Student: What is the starting design, and how does it sit on its target?

Tutor: It is a nanobody against CyaY, an iron-sulfur cluster assembly protein from Myxococcia. All structures and binding effects here are predicted rather than measured.

Student: These are the sequences, numbered sequentially along each chain, without antibody numbering.

Target: MAASKYRERARQTMTAIVSAFDDVDADDVDVEEAGDVIHLRFRGGSRCVINTQSPVEQIWLAGEGRGWHFSYDETHGKWVSDKDSDEELFAVIARITKNAVSIDLTF

Nanobody: QVQLVETGGGLVQAGGSLRLSCAASGSTSRMVLAGWFRQAPGKEREFVATIDTDDGSTYYADSVKGRFTISRDNGKNMVYLQMHSLKPEDTAIYYCAAMAVDVDNPYNPGFYWGQGTQVTVSS

Predicted structure:
């Protein structure tokens, strides 16, 4: 029961991440989705990798030499970092993208 | 290319201990997030433990709390799973998973699984 709720929510979240780049030039950000993984490749050579981790019901993100574990916060309806509830998944992606290529994402 | 290699598996009697190791190959790779997962025959892969290698924060599955300890040695680019009080139900292939970055280019992470190491706990 909880696992199927996680899988649907994670799928919707990964779709939302890819869709946030629909109007972004591929020369600025190359988006590759393969199975449970999204690779963002920024102009200038940096990358961000997002991966669903169903056994822990988390989304893992690596970028800017750091890593995050996000768990879904049912009360606030968002994916929040296990270490810092002020760090939300979409905001982290937006910040990494802004830092890498100066593009303002909206989700 | 980064590869994760697990070692330390084997056959042990119930109540015994094992220490699993996970090494990232590739001379310039550093793990930033790491975890241990396991899969028993006929079952789905399940979470065991994770560690943030920068600050050492850990998280454990309820089934292993108090018995297993995940740790890291950043100087050796290694992550460990110390297992105590092993039970037959801990029998599984144990996989290391990690996000890793190139030490010379930390903005290029990748996600990797190891090939697995067998742990068999006899009654």
């Amino acid at each position: 029961m909880a696992a199927s709720k996680y899988r649907e929510r994670a799928r919707q979240t990964m779709t939302a991440i890819v869709s946030a780049f629909d109007d972004v030039d591929a020369d600025d950000v190359d988006v590759e989705e393969a199975g449970d993984v999204i690779h963002l490749r920024f102009r200038g050579g940096s990358r961000c990798v997002i991966n669903t981790q169903s056994p822990v019901e988390q989304i893992w993100l690596a970028g800017e030499g750091r890593g995050w574990h996000f768990s879904y916060d049912e009360t606030h309806g968002k994916w929040v970092s296990d270490k810092d509830s002020d760090e939300e998944l979409f905001a982290v992606i937006a910040r990494i993208t802004k830092n890498a290529v100066s593009i303002d994402l909206t989700f | 290319q980064v590869q994760l290699v697990e070692t330390g598996g084997g056959l042990v009697q119930a109540g015994g201990s094992l220490r699993l190791s996970c090494a990232a190959s590739g001379s310039t790779s550093r793990m930033v997030l790491a975890g241990w997962f396991r899969q028993a025959p006929g079952k789905e892969r399940e979470f065991v433990a994770t560690i943030d290698t920068d600050d050492g924060s850990t998280y454990y599955a309820d089934s292993v709390k108090g018995r297993f300890t995940i740790s890291r040695d950043n100087g050796k680019n290694m992550v460990y799973l110390q297992m105590h009080s092993l039970k037959p139900e801990d029998t599984a292939i144990y996989y290391c998973a990690a996000m890793a970055v190139d030490v010379d280019n930390p903005y290029n992470p990748g996600f990797y699984w190891g090939q697995g190491t067998q742990v068999t706990v006899s009654s």

Which residues meet?

Tutor: The binder covers a face made largely of strands. Its Leu33, Phe37, Thr50, Met99 and Phe111 surround the target's Trp60, and its Tyr107 forms a backbone hydrogen bond with target Arg47. Salt bridges join binder Glu44 to target Arg7, and binder Asp52 and Asp55 to target Lys83. Each round tests binder substitutions against the parent, the best design so far.

Student: What happens with Leu33 to Pro and Pro106 to Leu?

Tutor: The pair scores below the parent. Leu33 lies against target Trp60, Gly67, Trp68 and His69, while Pro106 hydrogen-bonds to target Gly65 through the backbone. The variant has no reliable placement, so what replaces these contacts is unknown.

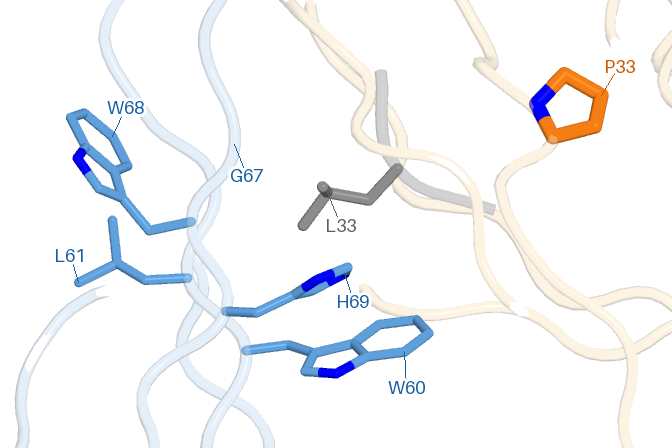
Leu33 to Pro, overlaid on the parent's pose near target Trp60 and His69, with the old side chain gray, the new orange and target residues blue. In every panel, a dashed line is a polar contact in that particular model; the text counts only contacts that most of the models share.

Student: And Met99 to Leu, in CDR3?

Tutor: It is predicted to be neutral, so Met99 stays. Methionine touches target Val49, Trp60, Leu61 and Ala62. Leucine may supply similar hydrophobic bulk, though its pose is uncertain.

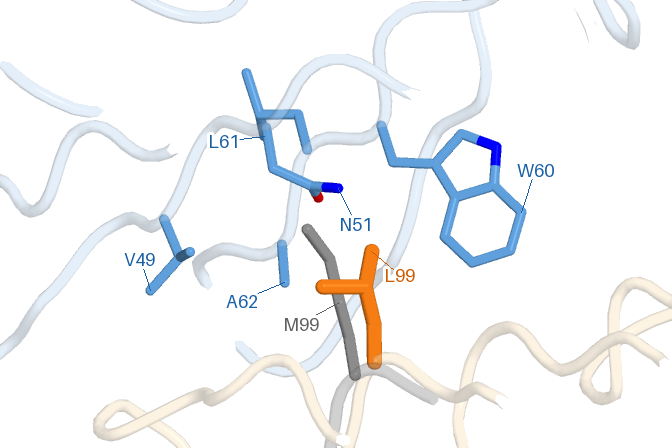
Met99 to Leu beside target Val49, Trp60 and Ala62.

Student: What about Val32 to Ile with Gly35 to Leu?

Tutor: The calculation disfavors them. Val32 grazes target Gly65 and Arg66, and Gly35 grazes target Trp60. Added bulk may crowd the site, but there is no dependable model to check.

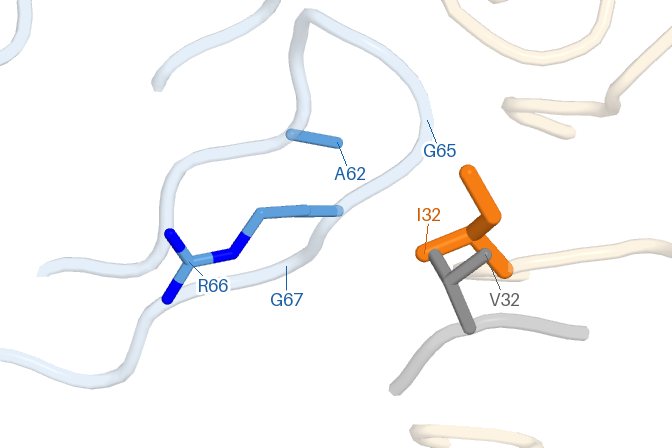
Val32 to Ile near target Gly65 and Arg66.

Student: How does Ser57 to Tyr fare, in CDR2?

Tutor: Computed binding goes up, and this becomes the parent. Serine touches only target Lys83, whereas tyrosine also reaches target His69, probably a benefit of its broad ring. Binder Asp52 gains a hydrogen bond to that histidine, although Leu33 loses target Gly67 and Trp68.

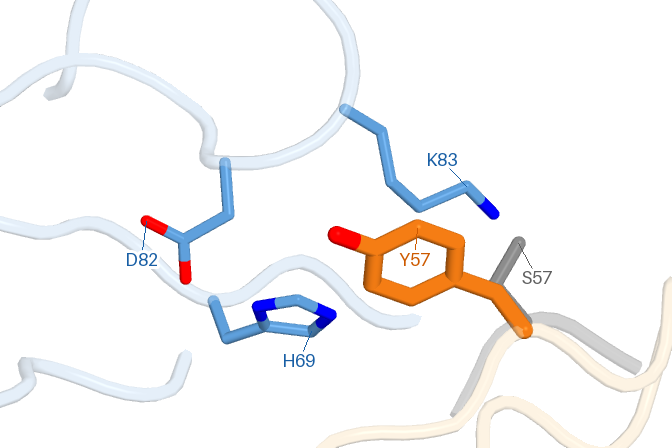
Ser57 to Tyr beside target His69, Asp82 and Lys83.

Student: And then Tyr57 to Arg?

Tutor: It scores far below the parent. No trustworthy pose emerges, but losing the ring and putting positive charge beside target Lys83 are plausible costs.

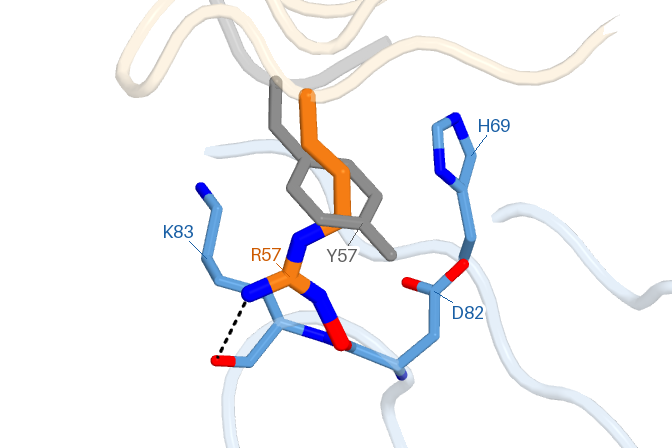
Tyr57 to Arg beside target His69, Asp82 and Lys83.

Student: What of Leu33 to Glu with Ala34 to Gly?

Tutor: Computed binding drops sharply. Leu33 covers target Trp60 and His69, and Ala34 just brushes that tryptophan. Burying a charge or loosening the backbone could be responsible; the variant's placement is unresolved.

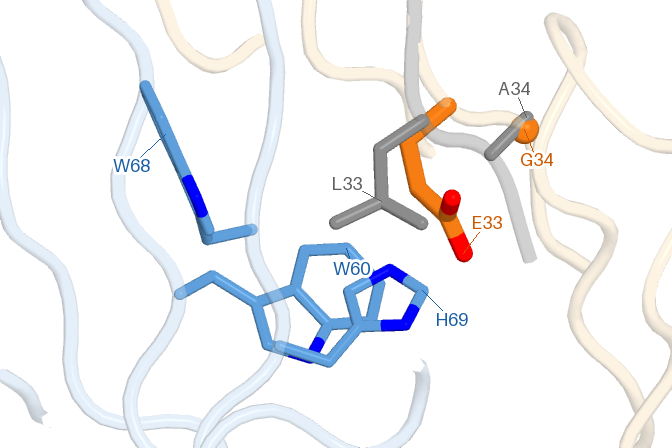
Leu33 to Glu and Ala34 to Gly near target Trp60 and His69.

Student: Leu33 to Asn, by itself?

Tutor: That is predicted to be deleterious. Asparagine is similar in size but polar, suggesting that target Trp60 and His69 prefer a hydrophobic neighbor here, though the pose is uncertain.

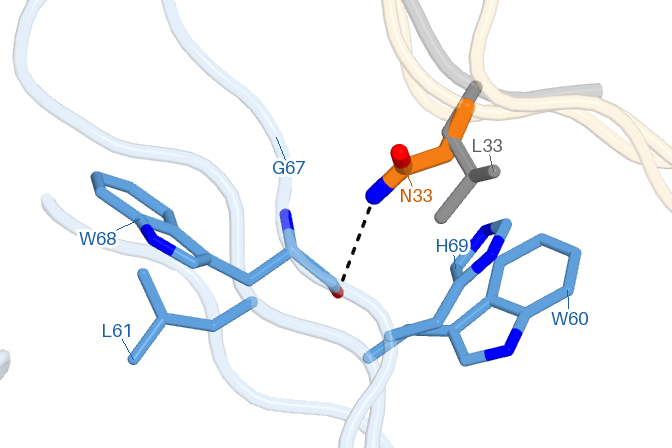
Leu33 to Asn near target Trp60 and His69.

Student: What does Phe111 to Pro do?

Tutor: It lowers computed binding. Phenylalanine touches target Asn51 and Trp60, while proline keeps only Asn51. Binder Asp52 and Tyr57 also lose target His69. New CDR1 contacts with target Gly65 and Gly67 apparently cannot compensate.

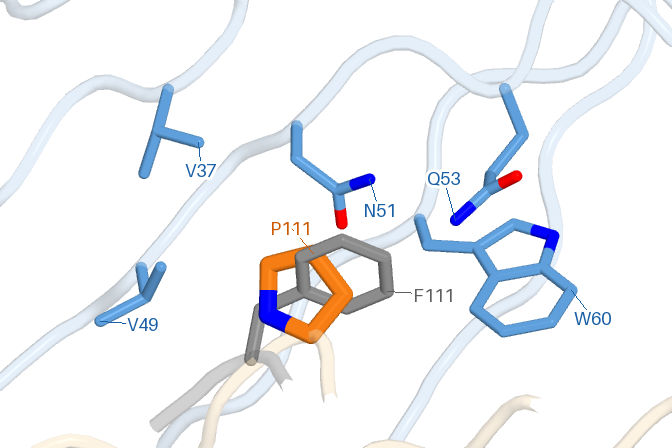
Phe111 to Pro near target Asn51 and Trp60.

Student: How about Leu33 to Ile with Tyr57 to Ser?

Tutor: This variant scores below the parent. Its contacts cannot be assigned, but it removes the favored ring beside target His69, so isoleucine need not be the cause.

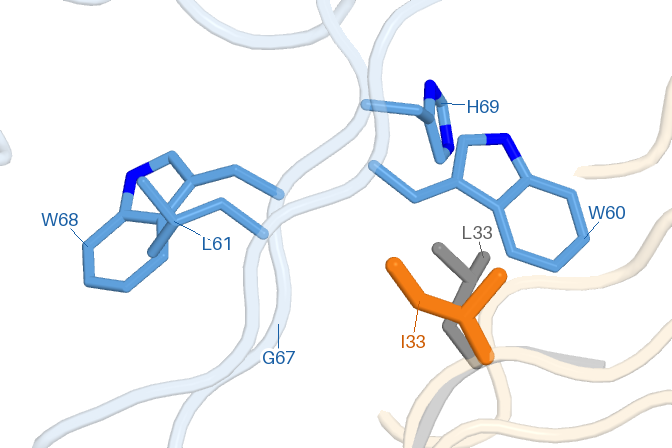
Leu33 to Ile near target Trp60 and His69.

Student: And Ala34 to Arg?

Tutor: The calculation strongly disfavors it. Alanine hardly meets target Trp60, so contacts explain little, and the variant's position is unclear. A long, charged side chain may disturb the nanobody's own packing.

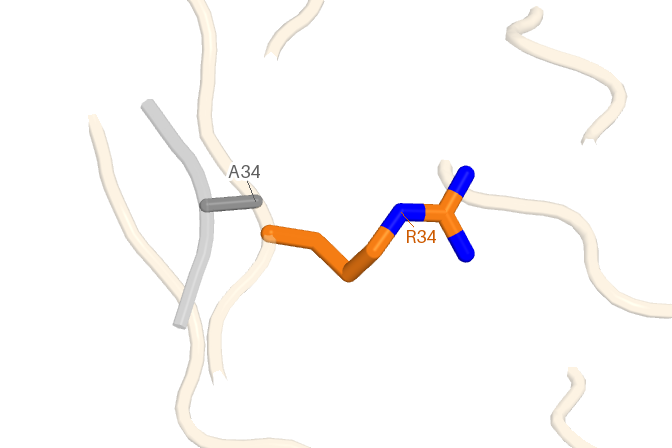
Ala34 to Arg, with no target residue close enough to draw.

Student: What comes of Thr50 to Leu with Tyr107 to Gln?

Tutor: Together they are predicted to be beneficial, and both are kept. Leucine retains threonine's contact with target Trp60 and may suit that ring better. Glutamine keeps target Ser46 and the backbone bond to Arg47 but loses Glu64. Binder Arg30 gains a hydrogen bond to target Gly65's backbone, while Asp52 loses its bond to target His69. Neither substitution can be credited alone.

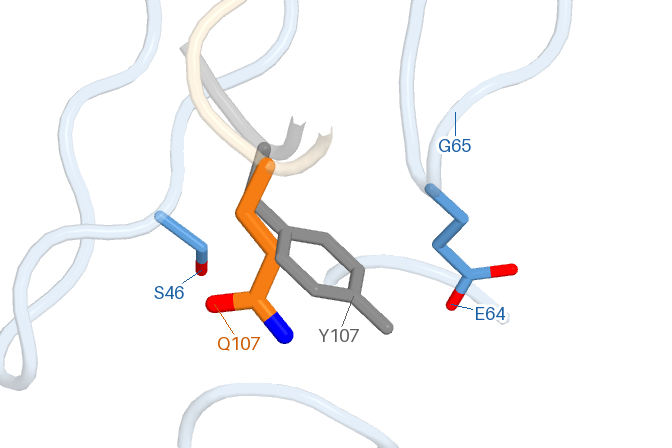
Tyr107 to Gln near target Ser46 and Glu64.

Student: Val101 to Thr with Gly110 to Asn?

Tutor: The pair scores above the parent and replaces it. Threonine gives up valine's contact with target Gly65. Asparagine grazes target His39 as well as the Val49 that glycine skims, and binder Leu50 now reaches target His69. These modest shifts leave the cause unclear.

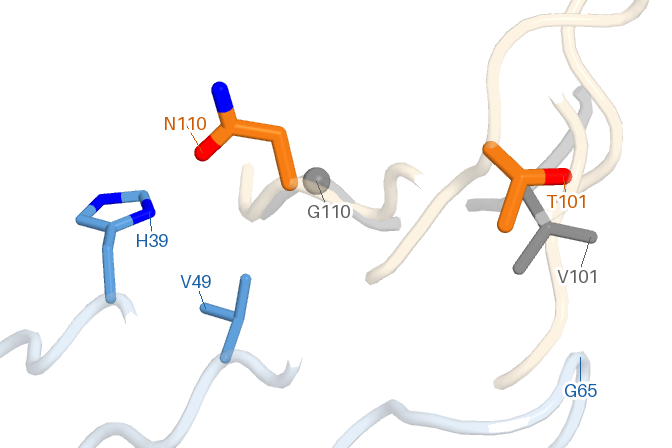
Gly110 to Asn and Val101 to Thr near target His39, Val49 and Gly65.

Student: What about Val103 to Tyr?

Tutor: Computed binding is essentially unchanged, and Val103 stays. Neither side chain makes lasting contact with the target.

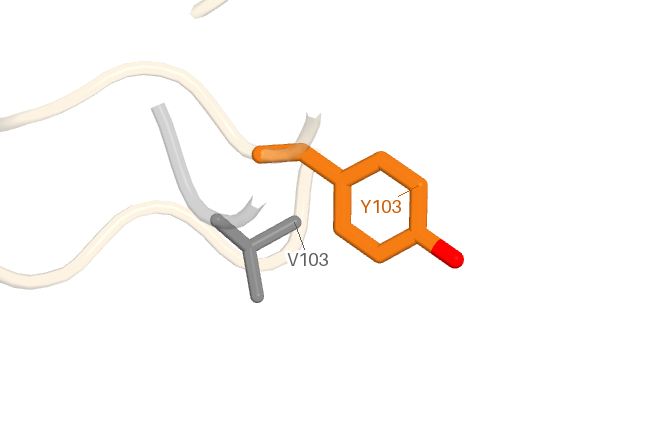
Val103 to Tyr, with no target residue close enough to draw.

Student: And Leu33 to Phe with Tyr59 to Trp?

Tutor: They score far below the parent. Phenylalanine keeps target Trp60 but trades His69 for Gly67. Tryptophan keeps target Val56 and adds Gln58, while binder Pro109 loses target Val49. The larger rings may shift the fit.

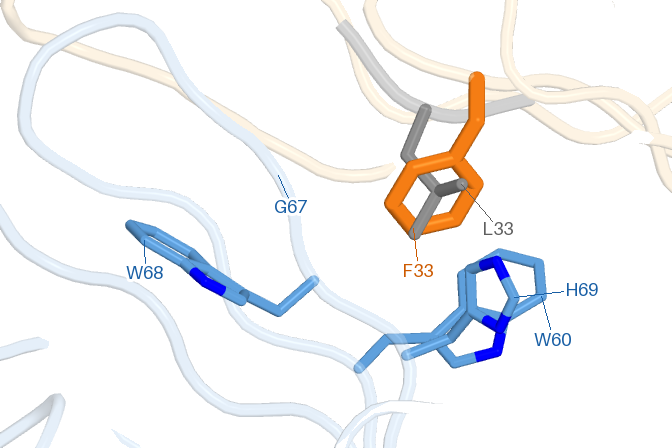
Leu33 to Phe near target Trp60, Gly67 and His69.

Student: Leu33 to Ser with Tyr57 to Pro?

Tutor: These are predicted to be strongly deleterious. Serine hydrogen-bonds to target His69 but leaves Trp60. Proline keeps target Lys83 while losing tyrosine's contacts with His69 and Asp82. Binder Asp52 also ends up near target Asp82, where like charges probably repel.

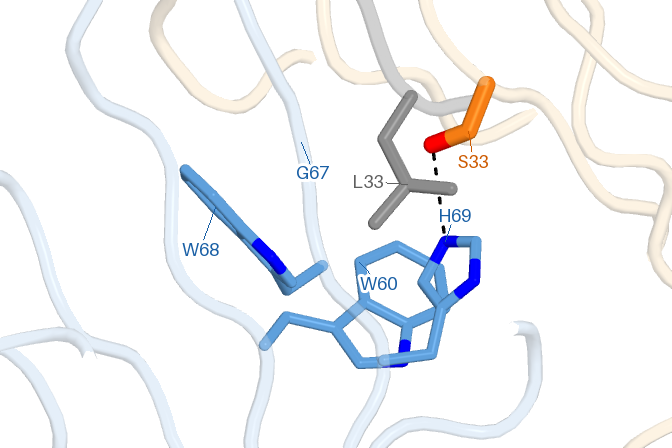
Leu33 to Ser near target Trp60 and His69.

Student: How do Gly35 to Pro and Leu50 to Gly fare?

Tutor: Computed binding falls steeply. Glycine removes the side chain covering target Trp60 and His69, and proline may strain the backbone near that tryptophan. Without a settled pose, both explanations are tentative.

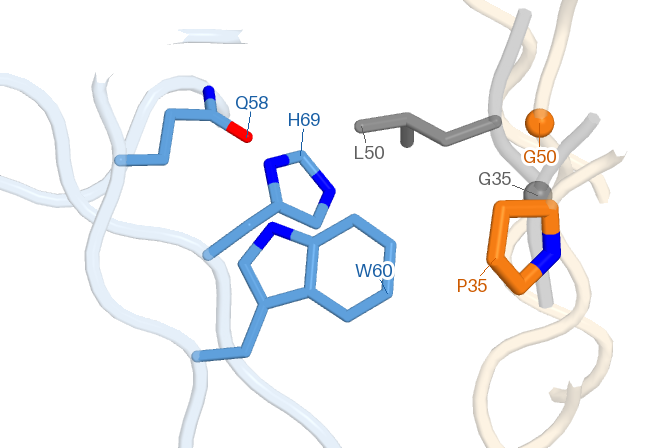
Leu50 to Gly and Gly35 to Pro near target Trp60 and His69.

Student: What about Leu33 to Lys with Pro109 to Ala?

Tutor: The calculation disfavors the pair. Lysine keeps target Trp60 and His69, adds Trp68 and hydrogen-bonds to the histidine. Alanine keeps target Ala62 and makes a backbone bond to Arg47, but loses proline's packing against Arg47 and Val49. Lost packing or a partly buried charge may outweigh the new bonds.

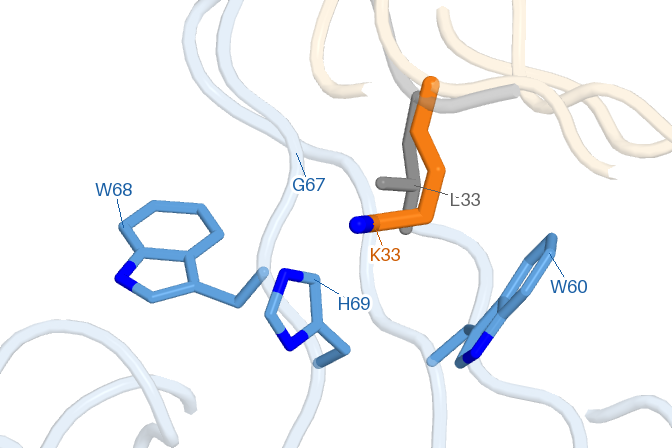
Leu33 to Lys near target Trp60, Trp68 and His69.

Student: And Asp104 to Val with Pro106 to Ala?

Tutor: Computed binding rises, and both are retained. Position 104 stays clear of the target, position 106 still only skims target Gly65, and binder Asn108 loses target Arg47. The contacts do not explain the gain.

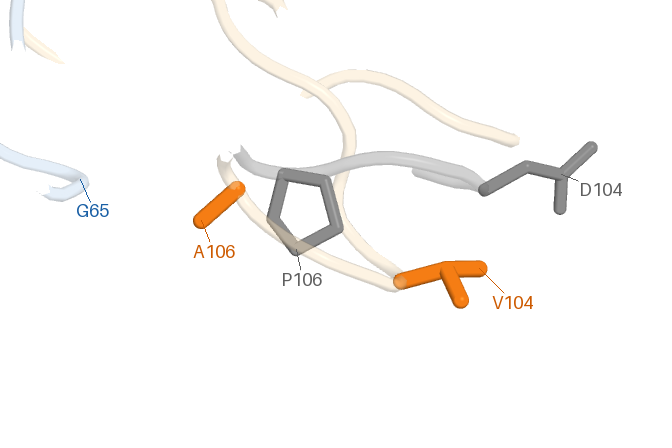
Pro106 to Ala and Asp104 to Val near target Gly65.

Student: Which design is best overall?

Tutor: That last variant, which scores far above the start and has a confidently predicted interface. It carries Leu50, Tyr57, Thr101, Val104, Ala106, Gln107 and Asn110.

Final sequence: QVQLVETGGGLVQAGGSLRLSCAASGSTSRMVLAGWFRQAPGKEREFVALIDTDDGYTYYADSVKGRFTISRDNGKNMVYLQMHSLKPEDTAIYYCAAMATDVVNAQNPNFYWGQGTQVTVSS

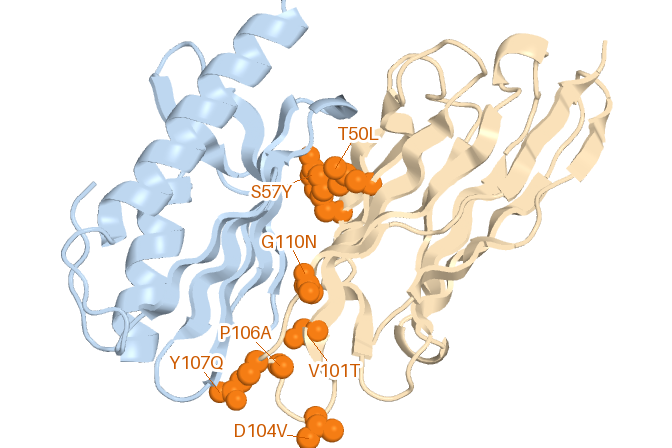
The final complex, target pale blue and binder pale orange, with side chains that differ from the start as orange spheres.

Student: So what does this target want from a binder?

Tutor: The predictions favor hydrophobic cover for target Trp60, supplied by binder Leu33, Phe37, Leu50, Met99 and Phe111, and a ring at binder position 57 against target His69, Asp82 and Lys83. Binder Phe47 and Tyr59 cover target Val56, and Pro109 rests on target Val49. The acidic residues facing target Arg7 and Lys83 persist, as does the backbone bond to Arg47, though their importance is not tested directly.

The calculations argue against arginine at binder positions 34 and 57, proline at 111 and asparagine at 33. Every variant replacing Leu33 or Gly35 is disfavored, though most carry a second substitution. CDR3 positions at the edge of the interface appear more open to change than the residues around target Trp60.